The starting design is an antibody Fv directed at a DUF2642 domain-containing protein from Syntrophomonadaceae. It sits across the target's strands, with the heavy chain also reaching a helix. The structures and the effects of all mutations are inferred from computational predictions, not measured.

Target sequence: MKSNKVSLWLRDDYQMLADYMVGNRVERILSLTETHIILLMEDNVIIKFSHLEDELIFDIELPPV

Starting design: VH: EVQLQQSGPDLVKPGASVKISCKTSGYDFTRSTIHWVKQSHGKSLEWIGGILVRSGKTSYNQKFKDKATMTVDKSSSTGYMELRSLTSEDSAVYYCTRSYGWRTPFTPMNYWGQGTLVTVSS VL: DIQMTQTTSSLSASLGDRVTITCSASQGVDVSLNWYQQKPDGTVKLLIYYTDLLVSGVPSRFSGSGSGTDYSLTISNLEPEDIATYYCQQSYDLPLTFGGGTKLEIK

Predicted structure:
């Protein structure tokens, strides 16, 4: 059960997700399966959405600099 | 500049423990995963485990679950790996690496430390 | 565990050659396949991630391809600084696993 503690971390991560997605364009869909989608954005940020343990989770990968 | 600076090298006796440090700089340490990788005798690389810095959640390769303990110190931006009950089979170079994912351990290892040679002498 | 296999452990080629290093997985790893370069001094760098994405600053002569269980790294114009051992690594499932490496030497 990922109740209040996960929700607090999700709020911080939601702001970061919005910072990288809103106003940005998808360059390529790297993978699309029944359990995840991996997006390459035009600024080389990678955003992954996955279904894990009955939850939708996401992760953000910044390009190596 | 992103940097991972490892401690060592270490010469240790069988049965002892060693704790390797991995000091990071140049990025938000809490938005990363620290991985540890073993390389025996210039051979293949073995993933020991990874620790999601923000949550402290660890994932261990089952082979190393009873050998290694990973921790982090957020205040010093430093990761640690302790190897216990050392034997000659533990003599190797150990790398710390970093990936930018902080919610899962599946992100690429995009920065590597210089490696730490651990030698277990008889 | 997903086993990663690089059947060629050592490979010699001439400067300017096109070199291809292969890697196979015991089960599908989707796009989650990375390539690392380890120089003789032990320095390790990520070259390619998600099968075919080049890390910024990696020369364009490096490229990656593959799908399912079969992947490759290609160097289109071999240069002296490319002397290294190359490892594939899957990030699809835990434990994360590496291939055995392919040592590239220049004649």
């Amino acid at each position: 059960m990922k109740s209040n503690k996960v929700s607090l971390w999700l709020r911080d991560d939601y702001q970061m997700l919005a910072d990288y997605m809103v106003g940005n364009r998808v360059e390529r869909i790297l993978s699309l399966t029944e359990t995840h989608i991996i997006l390459l954005m035009e600024d080389n940020v990678i955003i992954k959405f996955s279904h894990l343990e009955d939850e939708l989770i996401f992760d953000i990968e910044l390009p190596p600099v | 500049e992103v940097q991972l600076q490892q401690s060592g090298p270490d010469l240790v006796k069988p049965g002892a423990s060693v704790k390797i440090s991995c000091k990071t700089s140049g990025y938000d340490f809490t938005r990363s995963t620290i991985h540890w990788v073993k390389q025996s005798h210039g051979k293949s690389l073995e993933w020991i485990g990874g620790i999601l810095v923000r949550s402290g959640k660890t994932s261990y390769n089952q082979k190393f679950k009873d050998k290694a303990t990973m921790t982090v110190d957020k205040s010093s931006s430093t990761g640690y790996m302790e190897l216990r009950s050392l034997t000659s089979e533990d003599s190797a170079v150990y790398y710390c690496t970093r990936s930018y994912g902080w919610r899962t351990p599946f992100t690429p290892m995009n920065y590597w430390g210089q490696g730490t040679l651990v030698t277990v002498s008889s | 565990d997903i086993q990663m296999t690089q059947t060629t452990s050592s490979l010699s080629a001439s400067l300017g050659d096109r070199v291809t290093i292969t890697c196979s997985a015991s089960q599908g790893v989707d796009v989650s396949l990375n390539w690392y370069q380890q120089k003789p001094d032990g320095t390790v760098k990520l070259l390619i991630y998600y099968t075919d994405l080049l890390v910024s600053g990696v020369p364009s002569r490096f490229s990656g391809s593959g799908s399912g269980t079969d992947y490759s790294l290609t160097i289109s114009n071999l240069e002296p600084e490319d002397i290294a051992t190359y490892y594939c690594q899957q990030s699809y499932d835990l434990p994360l696993t590496f291939g055995g490496g392919t040592k590239l030497e220049i004649k």

Numbering is sequential along each chain. In CDR-H3, heavy-chain W102 lies against target D13, M16 and I60, while heavy-chain R103 forms a salt bridge with target D13 and hydrogen-bonds to the backbone of target F58. Heavy-chain T104, T107, Y100 and Y111 follow the target's C-terminal stretch, meeting D59, E61, L62 and V65 respectively. Heavy-chain R31 and R54 add contacts with the helix.

Light-chain V31, Y49, Y50 and L53 cover a hydrophobic patch made of target L30, I38, L40 and I46, with light-chain D30 and D52 making polar contacts at its rim. This design is the current lead, and each new design is built from the lead of the moment and compared with it.

## Design 1

Y to W at heavy-chain position 111, with V to L at light-chain position 31, is predicted to be very damaging. The tyrosine hydrogen-bonds to the backbone of target V65, and the valine rests on target L30 and S31. Tryptophan lacks the hydroxyl and both replacements are larger, but the variant cannot be placed reliably enough to show what matters.

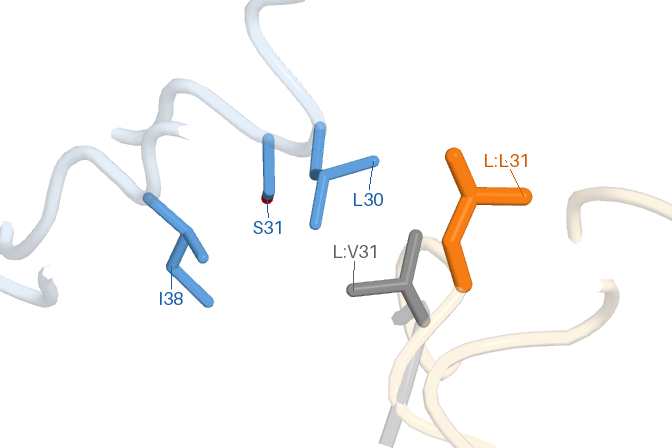
Light-chain V to L at position 31 near target L30, S31 and I38, with the old side chain gray, the new one orange and the target residues blue. These views use one predicted model apiece and draw its polar contacts as dashes; the text goes by what most predictions agree on, which may be fewer bonds.

## Design 2

Y to D at heavy-chain position 27 and Y to F at light-chain position 50 are predicted to be tolerated, without a gain, so neither is kept. Neither heavy-chain residue has a consistent target contact. The phenylalanine loses the hydrogen bond to target E61 but still covers target L30, I38, I46 and E61, suggesting that the ring matters more than its hydroxyl.

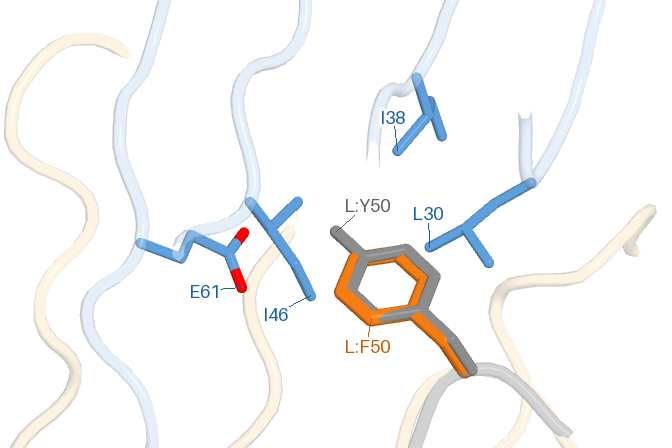
Light-chain Y to F at position 50, with target L30, I38, I46 and E61.

## Design 3

With Y to L at heavy-chain position 111 and D to I at light-chain position 30, the antibody is predicted to bind more weakly. Its pose is uncertain, but these hydrocarbon side chains cannot reproduce the tyrosine's hydrogen bond to target V65 or the aspartate's to target S31 and H36.

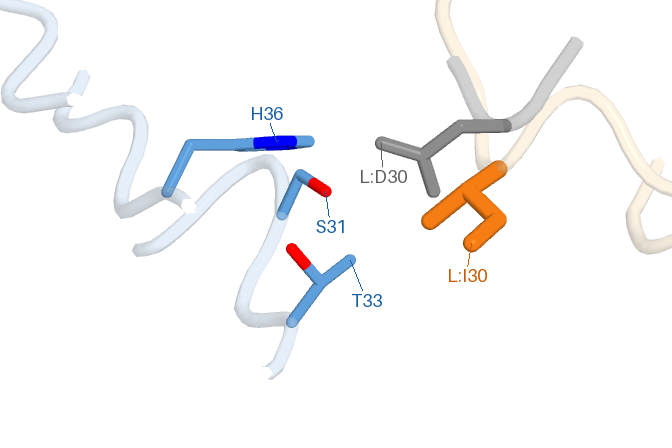
Light-chain D to I at position 30, beside target S31, T33 and H36.

## Design 4

T to V at heavy-chain position 104, plus V to N at light-chain position 55, is predicted to be damaging. The first removes a hydroxyl that bonds to target D59, and the second puts an amide where valine meets the ring of target P64. With no dependable pose, either could be responsible.

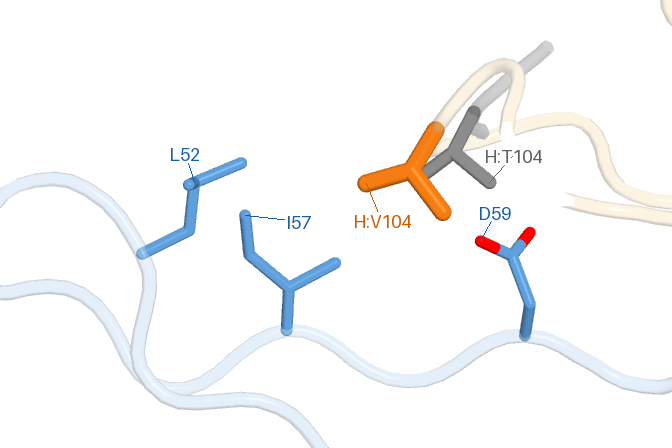
Heavy-chain T to V at position 104, near target L52, I57 and D59.

## Design 5

This design carries S to G at heavy-chain position 55 and Y to R at light-chain position 50, and is predicted to bind far more weakly. The serine only grazes target W9, whereas the tyrosine lies on the hydrophobic patch. A flexible, charged arginine seems a poor substitute there, although the new contacts are unresolved.

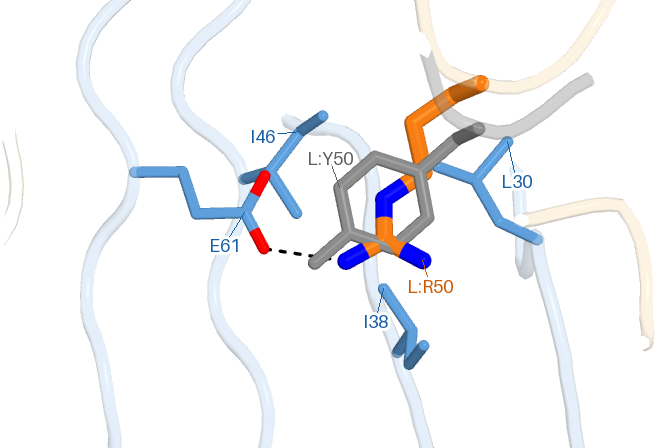
Light-chain Y to R at position 50, with target L30, I38, I46 and E61.

## Design 6

Two light-chain mutations, D to Y at position 52 and S to L at position 56, are predicted to be damaging. The aspartate pairs with target R28, while the serine hardly reaches target P64. Losing the salt bridge is the likelier cost, but no reliable pose confirms it.

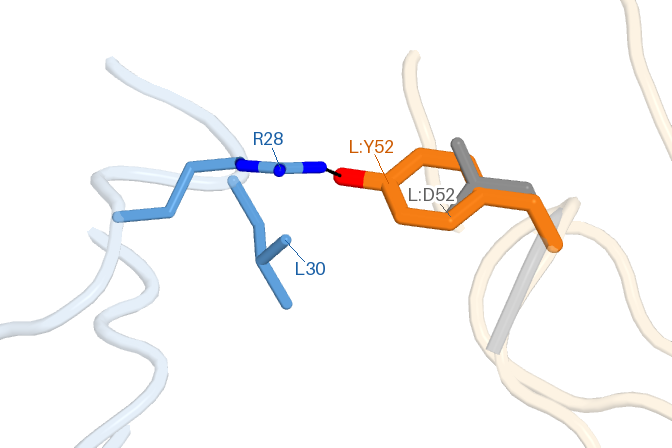
Light-chain D to Y at position 52, beside target R28 and L30.

## Design 7

R to M at heavy-chain position 31 and V to H at light-chain position 31 give a design predicted to bind much more weakly. The original residues lean on target M16 and on target L30 and S31, respectively. A larger, polar histidine may sit badly against that leucine, though the variant's placement is unclear.

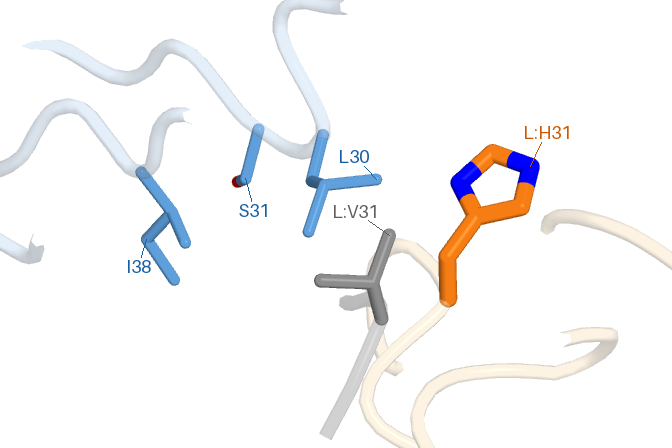
Light-chain V to H at position 31, near target L30, S31 and I38.

## Design 8

In the light chain, Y to P at position 49 with L to D at position 53 is predicted to be severely damaging. The framework tyrosine contacts target I46 and P64, and the leucine contacts target L40. No trustworthy pose emerges, but proline could distort the framework, and aspartate is costly to bury against a hydrophobic surface.

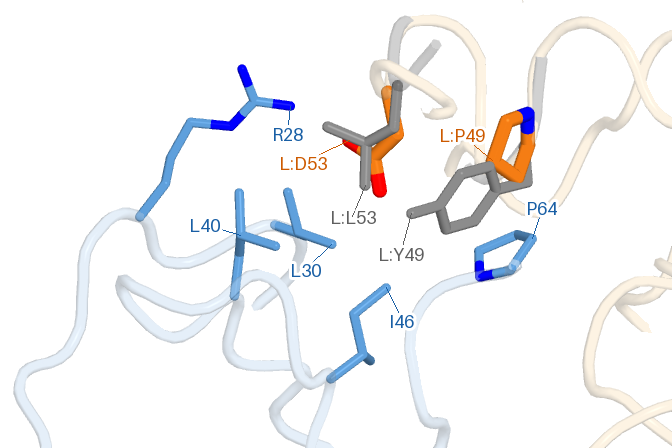
Light-chain L to D at position 53 and Y to P at position 49, laid onto the earlier pose, with target R28, L30, L40, I46 and P64.

## Design 9

N to W at heavy-chain position 110 accompanies Y to R at light-chain position 50, and predicted binding is far weaker. The asparagine only brushes target P64, and the variant's contacts cannot be assigned. Suspicion falls on the lost tyrosine ring, as in design 5, although the bulky tryptophan may contribute.

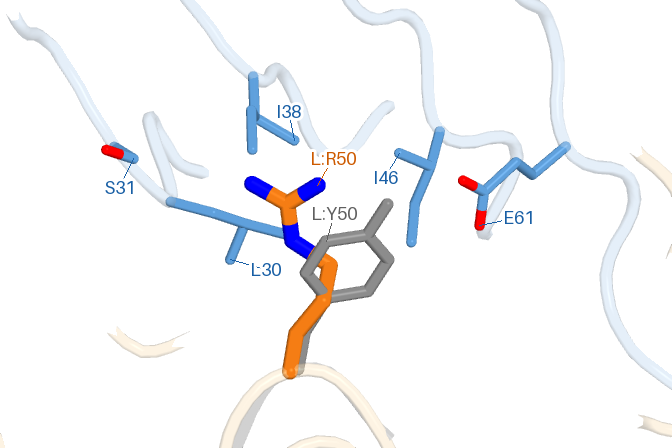
Light-chain Y to R at position 50, laid onto the earlier pose, with target L30, S31, I38, I46 and E61.

## Design 10

Two heavy-chain mutations, R to N at position 103 and F to L at position 106, are predicted to be strongly advantageous. This becomes the current lead, and both are carried forward.

Heavy-chain N103 gives up arginine's salt bridge to target D13 and its packing against target F58. It keeps the hydrogen bond to the F58 backbone, settles against target I57 and bonds through its own backbone to target D59. The backbone of heavy-chain L106 bonds to target K48, where the phenylalanine has no lasting contact, while heavy-chain T104 loses its side-chain bond to target D59. The smaller residues may let the loop fit the strands more closely, though neither can be credited alone.

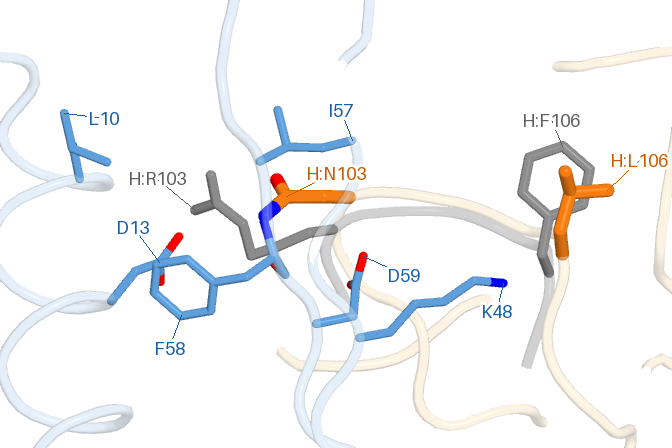
Heavy-chain R to N at position 103 and F to L at position 106, with target L10, D13, K48, I57, F58 and D59.

## Design 11

T to N at heavy-chain position 107 and D to E at light-chain position 30 are predicted to be damaging. The asparagine stays on target E61 and adds a hydrogen bond to target K48. The longer glutamate trades side-chain bonds to target S31 and H36 for a backbone bond to S31 and contact with target T33. Heavy-chain R31 and R54 also gain salt bridges to target D12, so the contacts do not readily explain the decline.

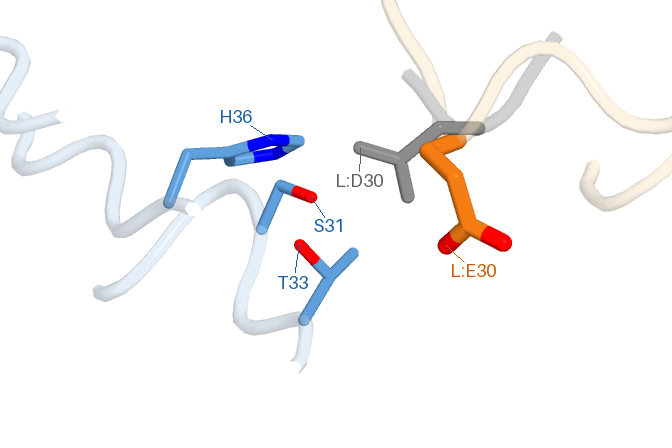
Light-chain D to E at position 30, beside target S31, T33 and H36.

## Design 12

With heavy-chain Y to L at position 100 and T to I at position 104, the design is predicted to bind more weakly. The leucine holds target L62 but no longer reaches target E61. The isoleucine keeps the backbone bond to target D59 and adds packing there and on target I57. Losing the broad tyrosine ring may outweigh that gain.

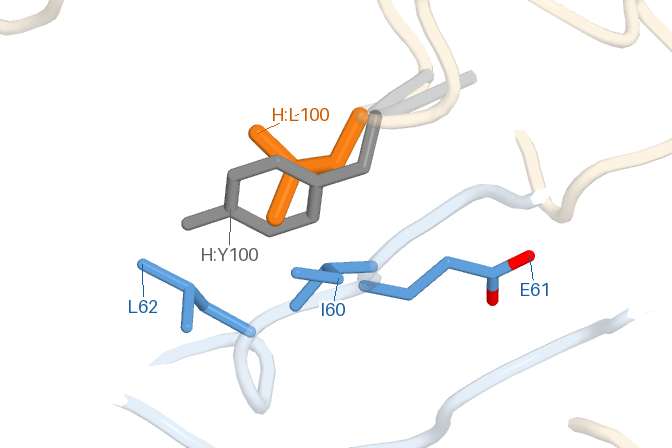
Heavy-chain Y to L at position 100, along target I60, E61 and L62.

## Design 13

Heavy-chain N to D at position 103, with L to Q at position 106, is predicted to be damaging. The glutamine preserves the backbone bond to target K48. Aspartate, lacking the amide donor, loses the bond to the backbone of target F58 and brings a negative charge close to target D13, making it the more plausible cause.

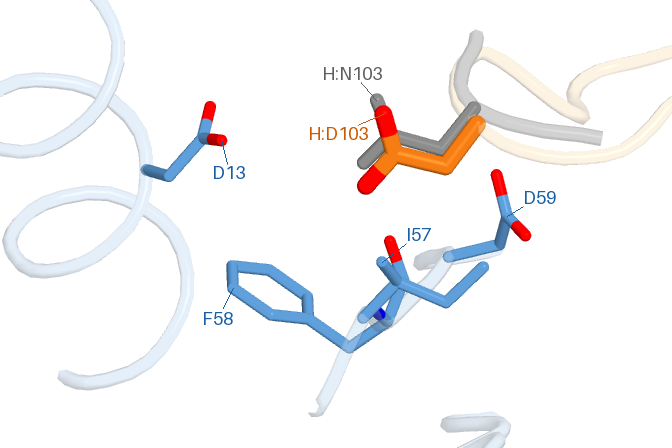
Heavy-chain N to D at position 103, with target D13, I57, F58 and D59.

## Design 14

Combining T to I at heavy-chain position 107 with Y to R at light-chain position 50 weakens predicted binding. The isoleucine still touches target E61. The arginine forms a salt bridge with that glutamate and retains target L30, but leaves target I38 and I46, and several heavy-chain contacts rearrange. The charge pair apparently does not repay the lost hydrophobic cover.

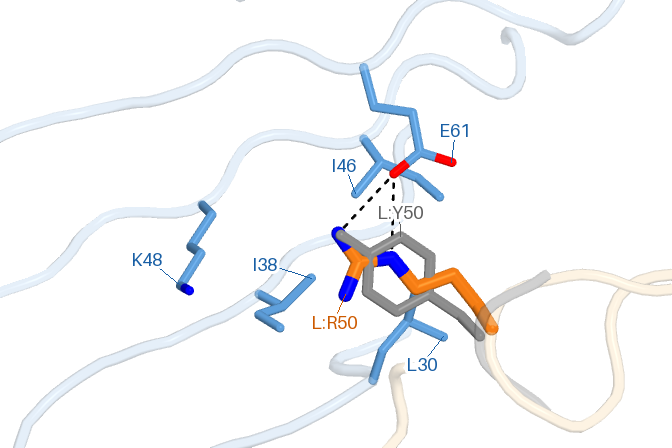
Light-chain Y to R at position 50, with target L30, I38, I46, K48 and E61.

## Design 15

Heavy-chain N to R at position 103 and P to T at position 108 are predicted to be damaging. Arginine recovers the salt bridge to target D13 but lacks asparagine's contacts with target I57 and D59. Heavy-chain L106 loses its bond to target K48, and the backbone bonding of heavy-chain W102 shifts from target D59 to I60. Either residue at heavy-chain position 108 only skims target E61. This supports asparagine, although removing a proline could itself alter the loop.

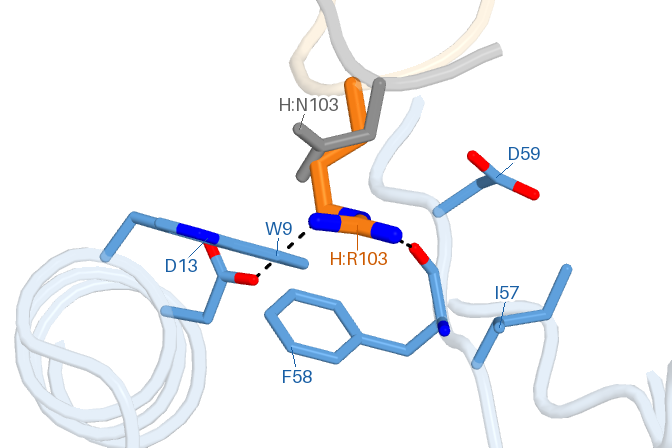
Heavy-chain N to R at position 103, with the old binder laid onto the new pose, near target W9, D13, I57, F58 and D59.

## Design 16

With heavy-chain M to L at position 109 and N to A at position 110, the antibody is predicted to bind more tightly. It becomes the current lead, keeping both mutations.

Neither methionine nor leucine makes a stable target contact, and alanine touches target P64 less than asparagine does, so the benefit looks indirect. Heavy-chain Y111 now rests on target P64, light-chain V55 reaches target V65, and light-chain S56 forms a backbone-to-backbone bond with target P64. Heavy-chain T107 lets go of target E61, and light-chain D30 loses its bond to target H36. The pair may help the target's tail nestle between the two chains.

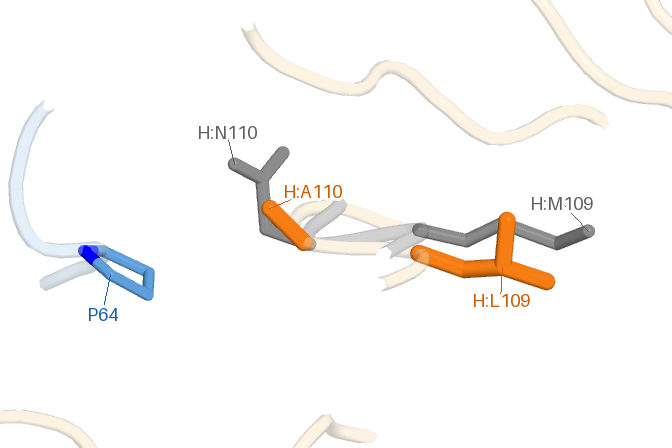
Heavy-chain N to A at position 110 and M to L at position 109, with target P64.

## Design 17

Heavy-chain W to F at position 102 and L to T at position 106 are predicted to be tolerated, with about the same binding, and the current lead stays. Phenylalanine loses target D13 but keeps target M16, F58, D59 and I60. Threonine retains the backbone bond to target K48 and adds one from its side chain, while light-chain Y50 loses its bond to that lysine. These and other small exchanges seem to cancel.

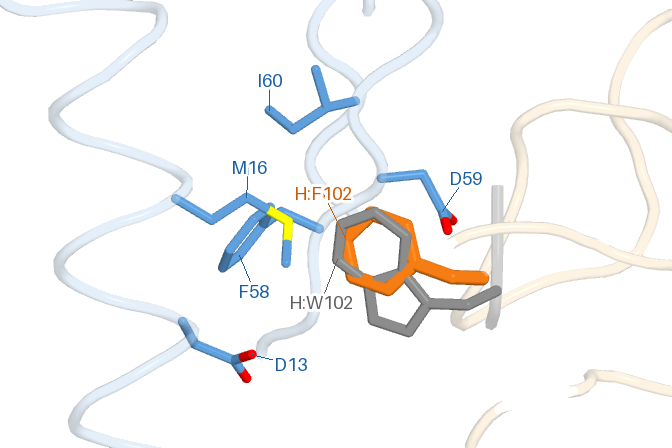
Heavy-chain W to F at position 102, among target D13, M16, F58, D59 and I60.

## Design 18

Light-chain V to L at position 31 and L to V at position 53 yield a design predicted to bind more weakly. The new leucine still meets target L30, and the new valine keeps target L40 while adding N44. However, light-chain Y50 loses its bond to target K48, and light-chain V55 and S56 lose the tail contacts gained in design 16. Even conservative size changes may shift how the light chain sits.

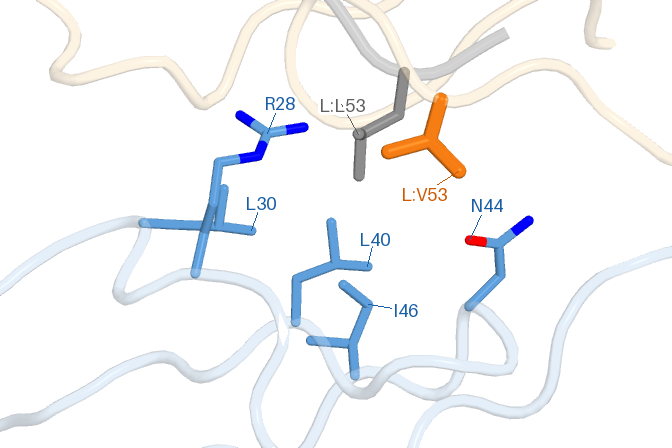
Light-chain L to V at position 53, with target R28, L30, L40, N44 and I46.

## What the target wants

Design 16 is the best overall, with a confidently modelled interface, and is predicted to bind far more tightly than the start. Its mutations all lie in heavy-chain CDR-H3: R to N at position 103, F to L at 106, M to L at 109 and N to A at 110.

Final design: VH: EVQLQQSGPDLVKPGASVKISCKTSGYDFTRSTIHWVKQSHGKSLEWIGGILVRSGKTSYNQKFKDKATMTVDKSSSTGYMELRSLTSEDSAVYYCTRSYGWNTPLTPLAYWGQGTLVTVSS VL: DIQMTQTTSSLSASLGDRVTITCSASQGVDVSLNWYQQKPDGTVKLLIYYTDLLVSGVPSRFSGSGSGTDYSLTISNLEPEDIATYYCQQSYDLPLTFGGGTKLEIK

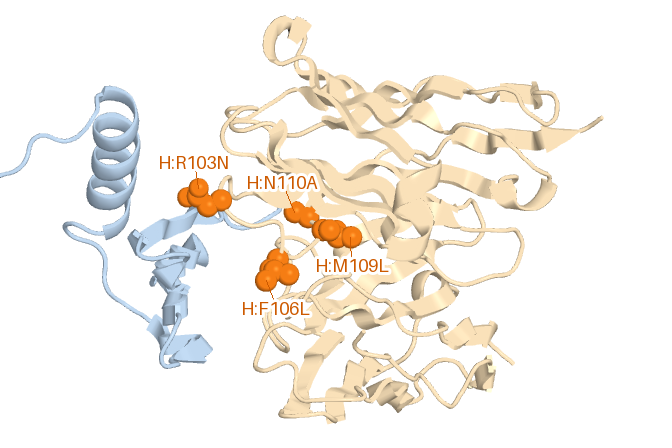
The whole final complex, with the target pale blue, the binder pale orange and side chains that differ from the start as orange spheres.

Because the mutations come in pairs, preferences at single positions remain inferences. In the heavy chain, the predictions favor a CDR-H3 that follows target I57 to L62 and hydrogen-bonds through its backbone. That means aromatic rings at heavy-chain positions 100 and 102, where 102 accepts phenylalanine, and a short neutral amide at 103 over either charge. Leucine or threonine serves at heavy-chain position 106. Heavy-chain L109, A110 and Y111, together with light-chain V55 and S56, suit the tail at target P64 and V65.

In the light chain, the predictions favor aromatic Y49 and a ring at position 50 over the hydrophobic patch, flanked by V31 and L53 at their present sizes. Light-chain D30 and D52 supply short polar partners for target S31 and R28. The predictions disfavor charge on the hydrophobic patch, proline at light-chain position 49, an acid beside target D13, and salt bridges gained at the expense of close packing.